Mutating a nanobody against a LytTR family regulator

The binder covers a surface of short strands and the loops between them on a LytTR family transcriptional regulator from Paenibacillus.

Target sequence: MVVSIIGENGLVLVKIQDIHFIECDKRKKNVLFHTSNESYHFKGTLSYWIDVLNQQGFKFKLCDRTAAVNMDNITFLDPVFSRACFEDNVGPDTKWCNMSRPKYEAIIEQFNLQNRQIQPGFN

Starting nanobody: EVQLVESGGGLVQTGGSLRLSCTASGSISTFSRMGWYRQVPGTQYELVAGISSDGQIRYEDSVKGRFTISRDNAKNTLYLQMNSLKPEDTGMYYCAGTYTNSHKLSWGQGTQVTVSS

Modelled complex:
């Protein structure tokens, strides 16, 4: 429930927990921050933003040479299309984060580690 | 936006075959990935098969060995050959595709496949 102010051409309030993935726009030297329905432009590099966000306790991981996904927001990893979505049900309006195949394989491994459950009787 | 139109659905008995086609209003060679989803109305969409622009193919486990996806860039068409059909294959089949820079799928309107026992 971290709330951050990230502005470009004015005051814009964006909750970072609602950011599902970020990607670089090399032609404009910006990073796009994606929510389910919107995207926001911020100055800086992809590597800078990954570092800053992860220092704040978020789990952004490279999923392409030009994109990073918020691991905590993934609801489904599609092995056929090598991508992630961030809502409970897939449909025509679903927004996807695309991944390279090698990055998809690393992300699904980390996703499974993050979602392990501790059984009550192990302590 | 490129429009996708499915055809080739119908009623078939268990053990039968159907071939689905998906024709695009633009070039399918520009899609980085294409595939087929299916849905029984009121249920979640199920991914069936996919093919990437570099020719990598993946199938959902329950259709592997029975279904074959292919694409013909010259005919601008994606195919799904469905053999050894079972009642559980019944559903609305949707063609879908995505571009490298797109975060949404392009979907067709679907074609009904009904497998009777």
């Amino acid at each position: 429930m971290v709330v951050s102010i990230i502005g470009e051409n004015g005051l814009v309030l964006v909750k970072i927990q609602d950011i599902h993935f970020i990607e670089c726009d090399k032609r404009k030297k910006n990073v796009l921050f994606h929510t389910s329905n919107e995207s926001y432009h911020f100055k800086g590099t992809l590597s800078y933003w990954i570092d800053v966000l992860n220092q704040q306790g978020f789990k952004f991981k490279l999923c392409d040479r030009t994109a990073a996904v918020n691991m905590d927001n993934i609801t489904f990893l599609d092995p056929v299309f090598s991508r992630a979505c961030f809502e409970d049900n897939v449909g025509p309006d679903t927004k996807w984060c695309n991944m390279s195949r090698p990055k998809y394989e690393a992300i699904i491994e980390q996703f499974n580690l993050q979602n392990r459950q501790i059984q009550p009787g192990f302590n | 936006e490129v429009q996708l139109v499915e055809s080739g659905g119908g009623l078939v008995q268990t053990g039968g075959s159907l071939r689905l086609s998906c024709t695009a209003s633009g070039s399918i060679s520009t899609f980085s990935r294409m595939g087929w989803y299916r849905q029984v109305p009121g249920t979640q969409y199920e991914l069936v098969a996919g093919i990437s622009s570099d020719g990598q193919i993946r199938y959902e486990d329950s259709v592997k060995g029975r279904f074959t996806i292919s694409r013909d860039n010259a005919k601008n068409t994606l195919y799904l050959q469905m053999n050894s059909l079972k009642p559980e294959d019944t559903g609305m089949y949707y063609c879908a595709g995505t571009y490298t820079n797109s975060h949404k799928l392009s979907w067709g309107q679907g074609t009904q496949v009904t497998v009777s026992s």

Numbering runs sequentially along each chain rather than following an antibody scheme. Every structure and outcome here is computed, not measured. Each round mutates the best design so far, called the template, and is compared with it.

Round 1. Problem: The binder's Gly50, in CDR2, only grazes the target's Val80. Is G50Y worth making? Solution: Probably not; binding is predicted to fall. No reliable complex emerges, so the contacts cannot explain the loss, and the template stays.

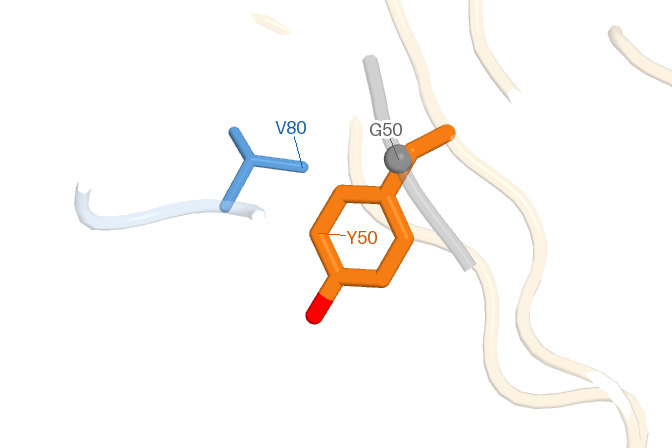
G50Y near target Val80, with the old residue in gray, the new in orange and the target in blue. Only one of the repeated predictions is pictured each time, with dashes for its possible hydrogen bonds; only those that persist from model to model count as bonds in the text.

Round 2. Problem: In the binder's CDR3, His103 rests on target Phe21 and hydrogen-bonds to Glu23 and the Trp96 backbone, while Leu105 lies against Phe81 and Arg83. Met34, in CDR1, brushes Phe81. Is M34I+H103G+L105I positive, negative or null for affinity? Solution: Negative, by prediction, and the binding mode becomes uncertain. Losing the well-connected histidine side chain is a plausible cause, though three mutations share the result.

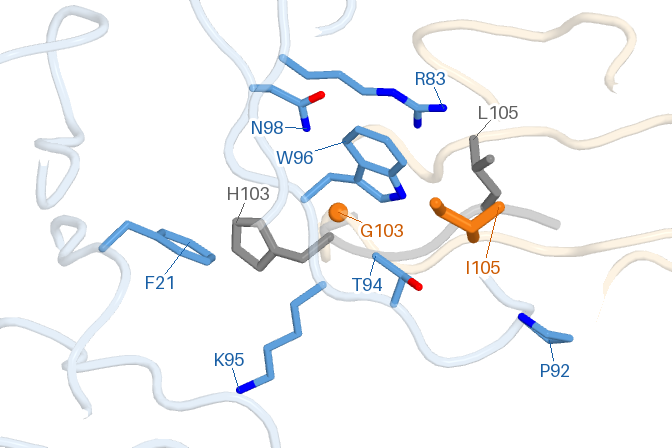
H103G and L105I with target residues including Phe21, Arg83 and Trp96.

Round 3. Problem: The binder's Arg33, in CDR1, leans on target Phe81 and hydrogen-bonds to the backbones of Phe81 and Met99. Its Lys104, in CDR3, skims Asp93, Thr94 and Trp96. Is R33Q+K104H bad news for binding? Solution: No, the prediction is good news, and this becomes the template. Gln33 keeps both Phe81 interactions and His104 settles against target Lys95, although the Met99 bond goes and binder Thr98 and Leu105 leave Phe81. Shedding positive charge near target Arg83 and Lys95 may help, but neither mutation is tested alone.

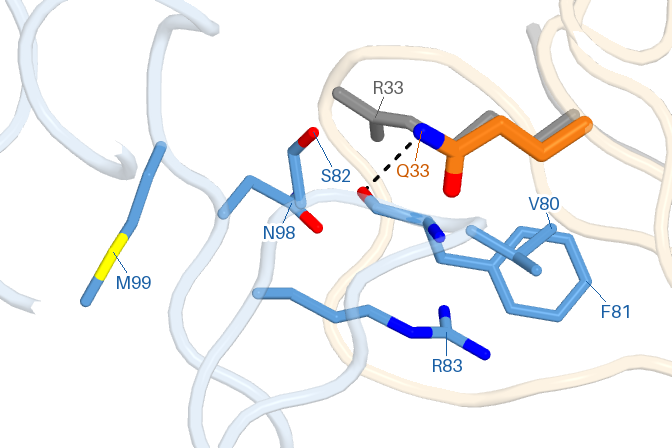
R33Q with target residues including Phe81, Arg83 and Met99.

Round 4. Problem: Binder Gln33 holds target Phe81, Gly50 grazes Val80, and Leu105 rests on Arg83. How does Q33K+G50T+L105Y rate as a modification? Solution: Very harmful to predicted binding. Lysine restores a positive charge at 33, which may be unwelcome, but without a dependable structure the cause stays open.

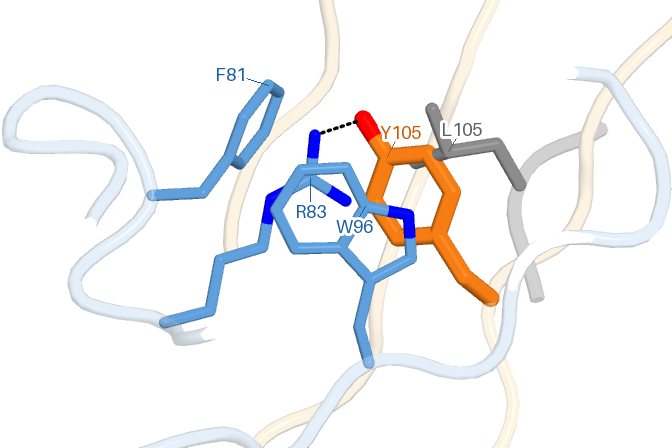
L105Y with target Phe81, Arg83 and Trp96.

Round 5. Problem: Binder Ser102, in CDR3, hydrogen-bonds through its backbone to target Asn98, and Gly50 sits by Val80. Should G50A+S102F keep, gain or lose binding? Solution: It is expected to lose a great deal. The model finds no convincing fit, and either mutation could be responsible.

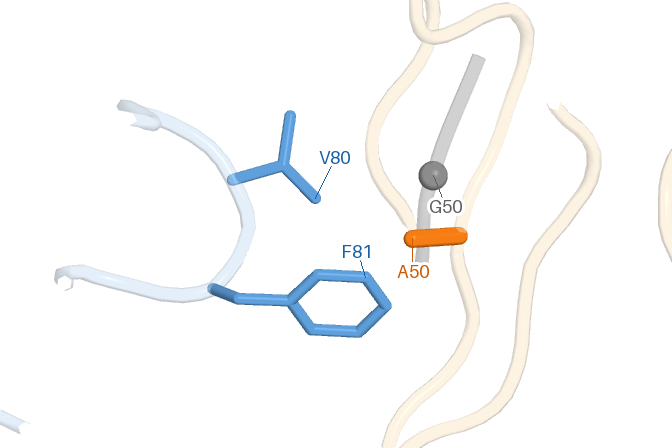
G50A with target Val80 and Phe81.

Round 6. Problem: G50S puts a small polar side chain where the binder's glycine just reaches target Val80. Is it worth it? Solution: Probably not; predicted binding falls sharply, leaving no trustworthy complex. Serine is small, so bulk alone seems an unlikely explanation for the trouble at this position.

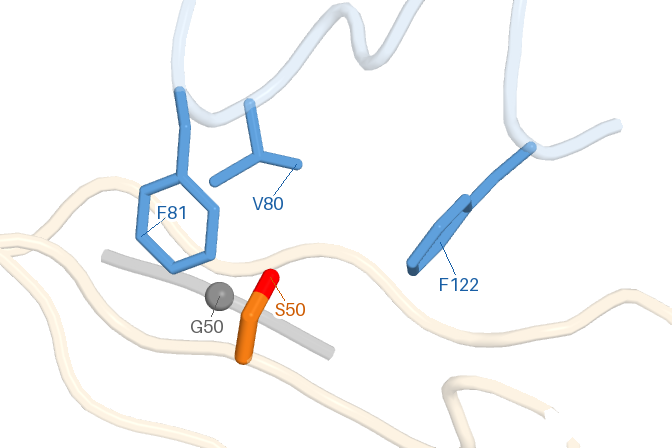
G50S with target Val80, Phe81 and Phe122.

Round 7. Problem: G50F+L105Y places aromatic rings at the binder positions beside target Val80 and Arg83, respectively. Is that positive, negative or null for affinity? Solution: Null, most likely, in the model, so the template stands. Phe50 meets target Phe81, while Tyr105 hydrogen-bonds to Arg83 and lies against it and Trp96. Binder Tyr37 reaches Val90, but Gln33 loses its hydrogen bond, so gains and costs may cancel. Position 50 can apparently hold a ring in some settings.

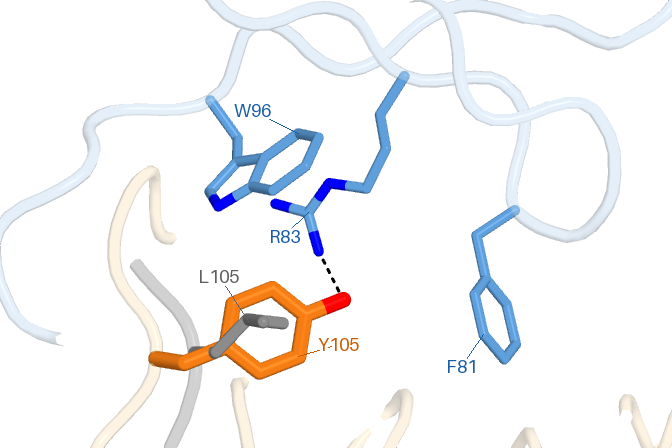
L105Y with target Phe81, Arg83 and Trp96.

Round 8. Problem: The binder's His104 lies against target Lys95. Is H104T bad news? Solution: Yes, binding is predicted to weaken. No firm structure results, but histidine's ring may offer the lysine a surface that threonine cannot.

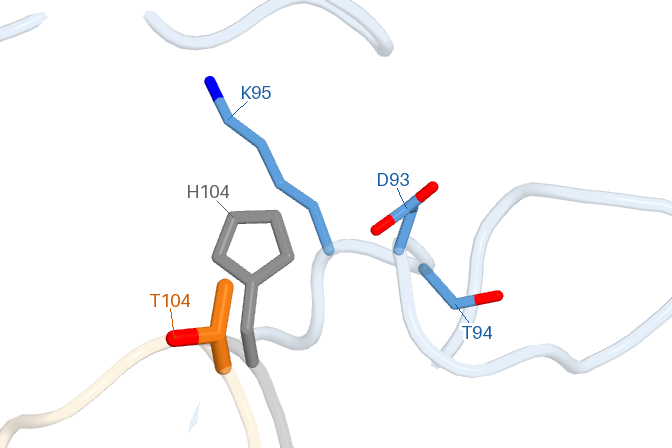
H104T with target Asp93, Thr94 and Lys95.

Round 9. Problem: Binder Ser102 bonds to target Asn98 through its backbone. How does S102E rate as a modification? Solution: Neutral for predicted binding, and it is not kept. Glu102 makes the same bond, presumably because that interaction needs no particular side-chain group.

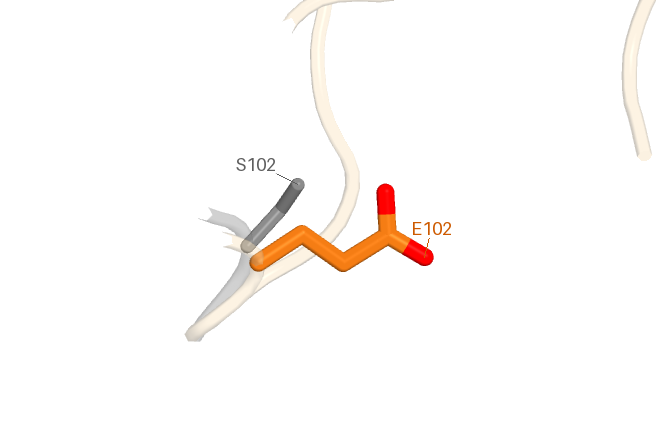
S102E, with no target residue close enough to be drawn.

Round 10. Problem: The binder's Met34 and Gly35, in CDR1, brush target Phe81, and its Gln56, in CDR2, hardly reaches Arg101. Should M34V+G35V+Q56D keep, gain or lose binding? Solution: It is expected to keep it, leaving the template unchanged. Val34 stays marginal, Val35 presses on Phe81, Asp56 forms a salt bridge with Arg101, and binder Tyr37 meets Val90. Gln33 loses its hydrogen bond. Added contacts need not add up to a better design.

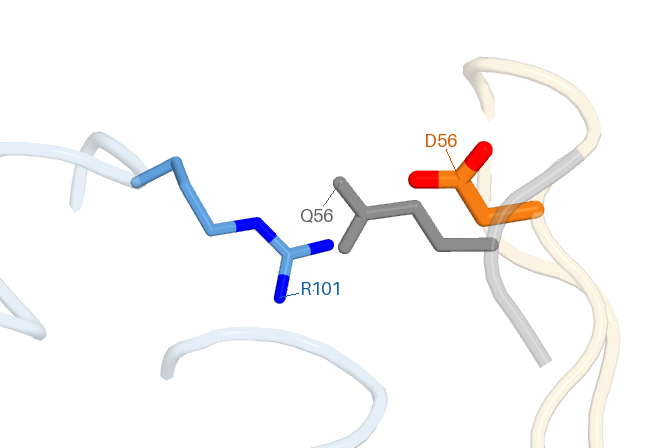
Q56D with target Arg101.

Round 11. Problem: Binder Asp54, in CDR2, has no lasting target contact. In CDR3, Thr98 skims target Arg83 and His104 rests on Lys95. Is D54Y+T98Y+H104D worthwhile? Solution: Probably not; a large drop in binding is predicted, with no credible complex. Losing His104 may contribute, as in round 8, but the two tyrosines cannot be ruled out.

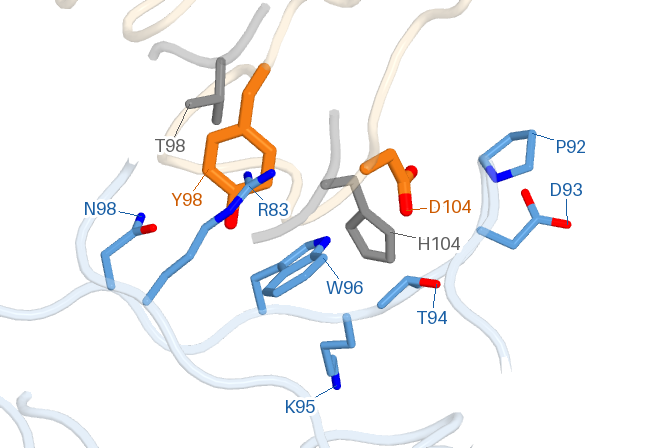
T98Y and H104D with target residues including Arg83, Asp93 and Lys95.

Round 12. Problem: Binder Gly50 grazes target Val80, and Asn101, in CDR3, lightly touches Lys26 and Asn98. Is G50R+N101D positive, negative or null for affinity? Solution: Strongly negative, by prediction. Arginine may be poorly suited to the hydrophobic Val80 and Phe81, but the placement is uncertain and the two effects cannot be separated.

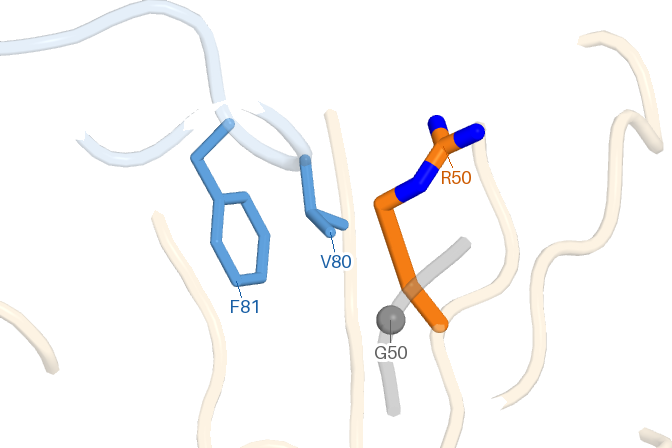
G50R with target Val80 and Phe81.

Round 13. Problem: Binder Arg58, in CDR2, covers target Pro79 and Val80 and hydrogen-bonds to the Pro79 backbone. Thr100, in CDR3, makes a backbone bond to Asn98, and His103 engages Phe21, Glu23 and Trp96. Is R58Y+T100A+H103Y bad news? Solution: Yes, weaker binding is predicted. Tyr58 adds packing on target Phe122, and Tyr103 on His34 and Lys95. However, the bonds to Pro79 and Asn98 go, as do one of two to Trp96 and the one from binder Gln33. Broader packing, and a new bond from binder Gln44 to Asp88, perhaps fail to repay these losses.

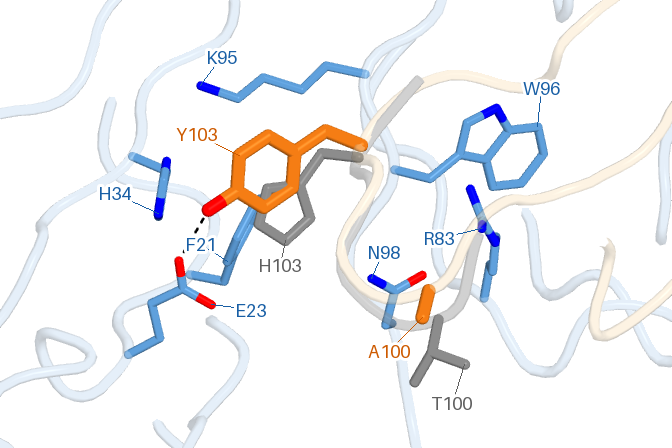
H103Y and T100A with target residues including Phe21, Glu23, Trp96 and Asn98.

Round 14. Problem: Binder Gly50 borders target Val80, and His104 lies on Lys95. How does G50F+H104L rate as a modification? Solution: Very harmful to predicted binding, with no settled complex. Phe50 is tolerated in round 7, which casts suspicion on losing His104, although Tyr105 is also absent here.

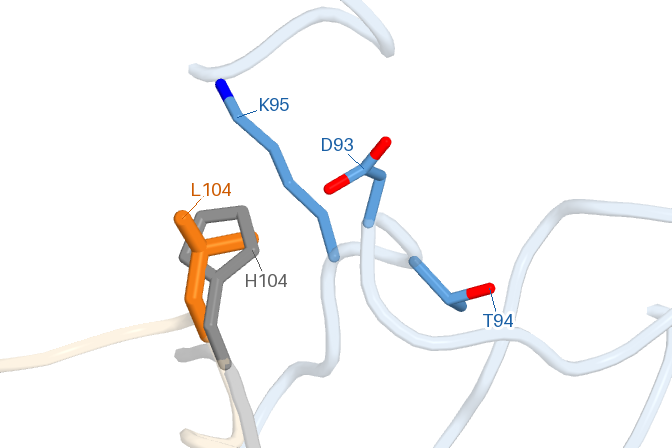
H104L with target Asp93, Thr94 and Lys95.

Round 15. Problem: The binder's Leu105 rests on target Arg83. Should L105D keep, gain or lose binding? Solution: A large gain is expected, and this becomes the template. Asp105 forms a salt bridge with Arg83, while binder Gln33 gives up its hydrogen bond. The single mutation earns the credit, probably because a carboxylate complements arginine's charge as leucine cannot.

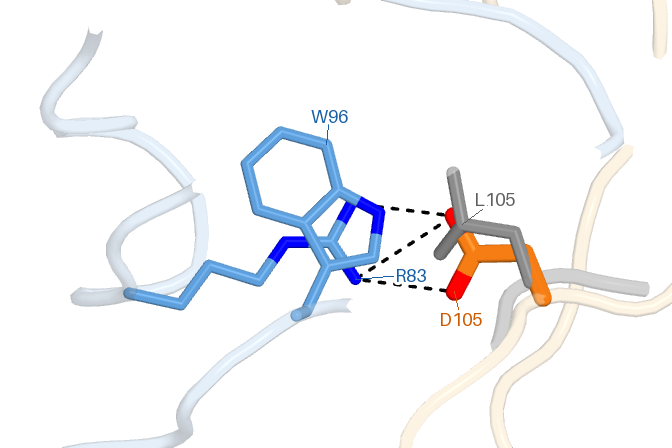
L105D with target Arg83 and Trp96.

Round 16. Problem: In this template, binder Thr30 (CDR1) and Thr100 (CDR3) have no lasting target contact, and Met34 brushes target Phe81. Is T30I+M34I+T100R worth it? Solution: Probably, yes. A gain in binding is predicted, and the mutations are kept. Ile30 and Arg100 make no persistent contact and Ile34 remains marginal, but binder Ser52 now meets Phe81. The loops may have shifted; the contacts do not otherwise explain the gain.

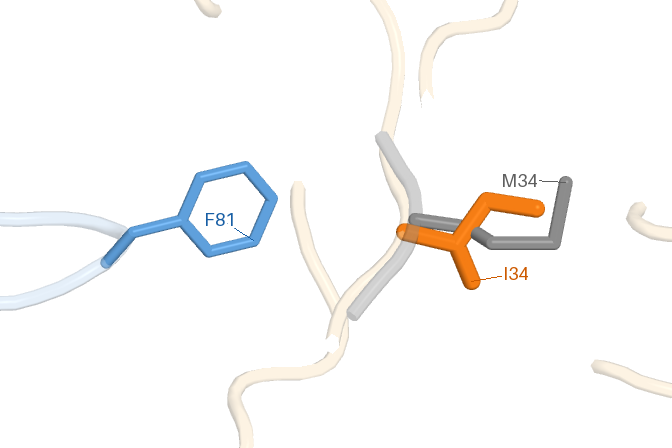
M34I with target Phe81.

The best design carries T30I+R33Q+M34I+T100R+K104H+L105D. It is predicted to bind far better than the starting nanobody, with a confidently modelled interface.

Final sequence: EVQLVESGGGLVQTGGSLRLSCTASGSISIFSQIGWYRQVPGTQYELVAGISSDGQIRYEDSVKGRFTISRDNAKNTLYLQMNSLKPEDTGMYYCAGTYRNSHHDSWGQGTQVTVSS

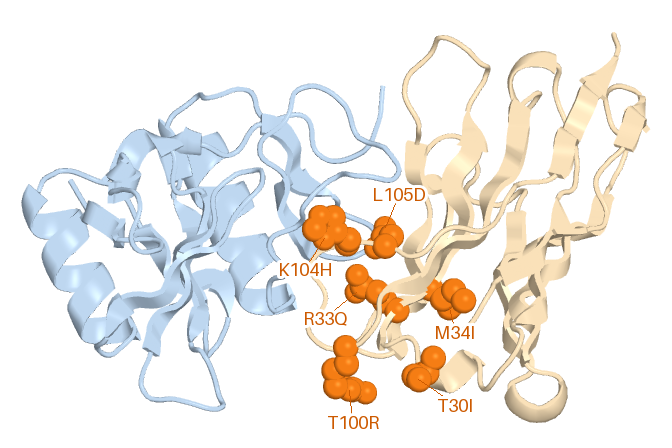
The final complex, with the target pale blue, the binder pale orange and side chains that differ from the start as orange spheres.

What does this target want? Most clearly, the predictions favor an acidic side chain at binder position 105, facing target Arg83, which binder Tyr37 also hydrogen-bonds. They favor histidine at 103, packing on target Phe21 and bonding to Glu23 and Trp96, and histidine at 104 against Lys95. Binder position 102 works through its backbone and accepts serine or glutamate.

Around the target's hydrophobic Val80 and Phe81, the favored design places Gln33, Leu47, Ser52 and Arg58. Its framework residues Gln44, Tyr45 and Trp107, never varied here, cover the target loop from Asn89 to Pro92.

The predictions argue against replacing either histidine or Gly50: no variant that does so improves on its template, though most carry other mutations too. They also caution against adding bulk or contacts for their own sake.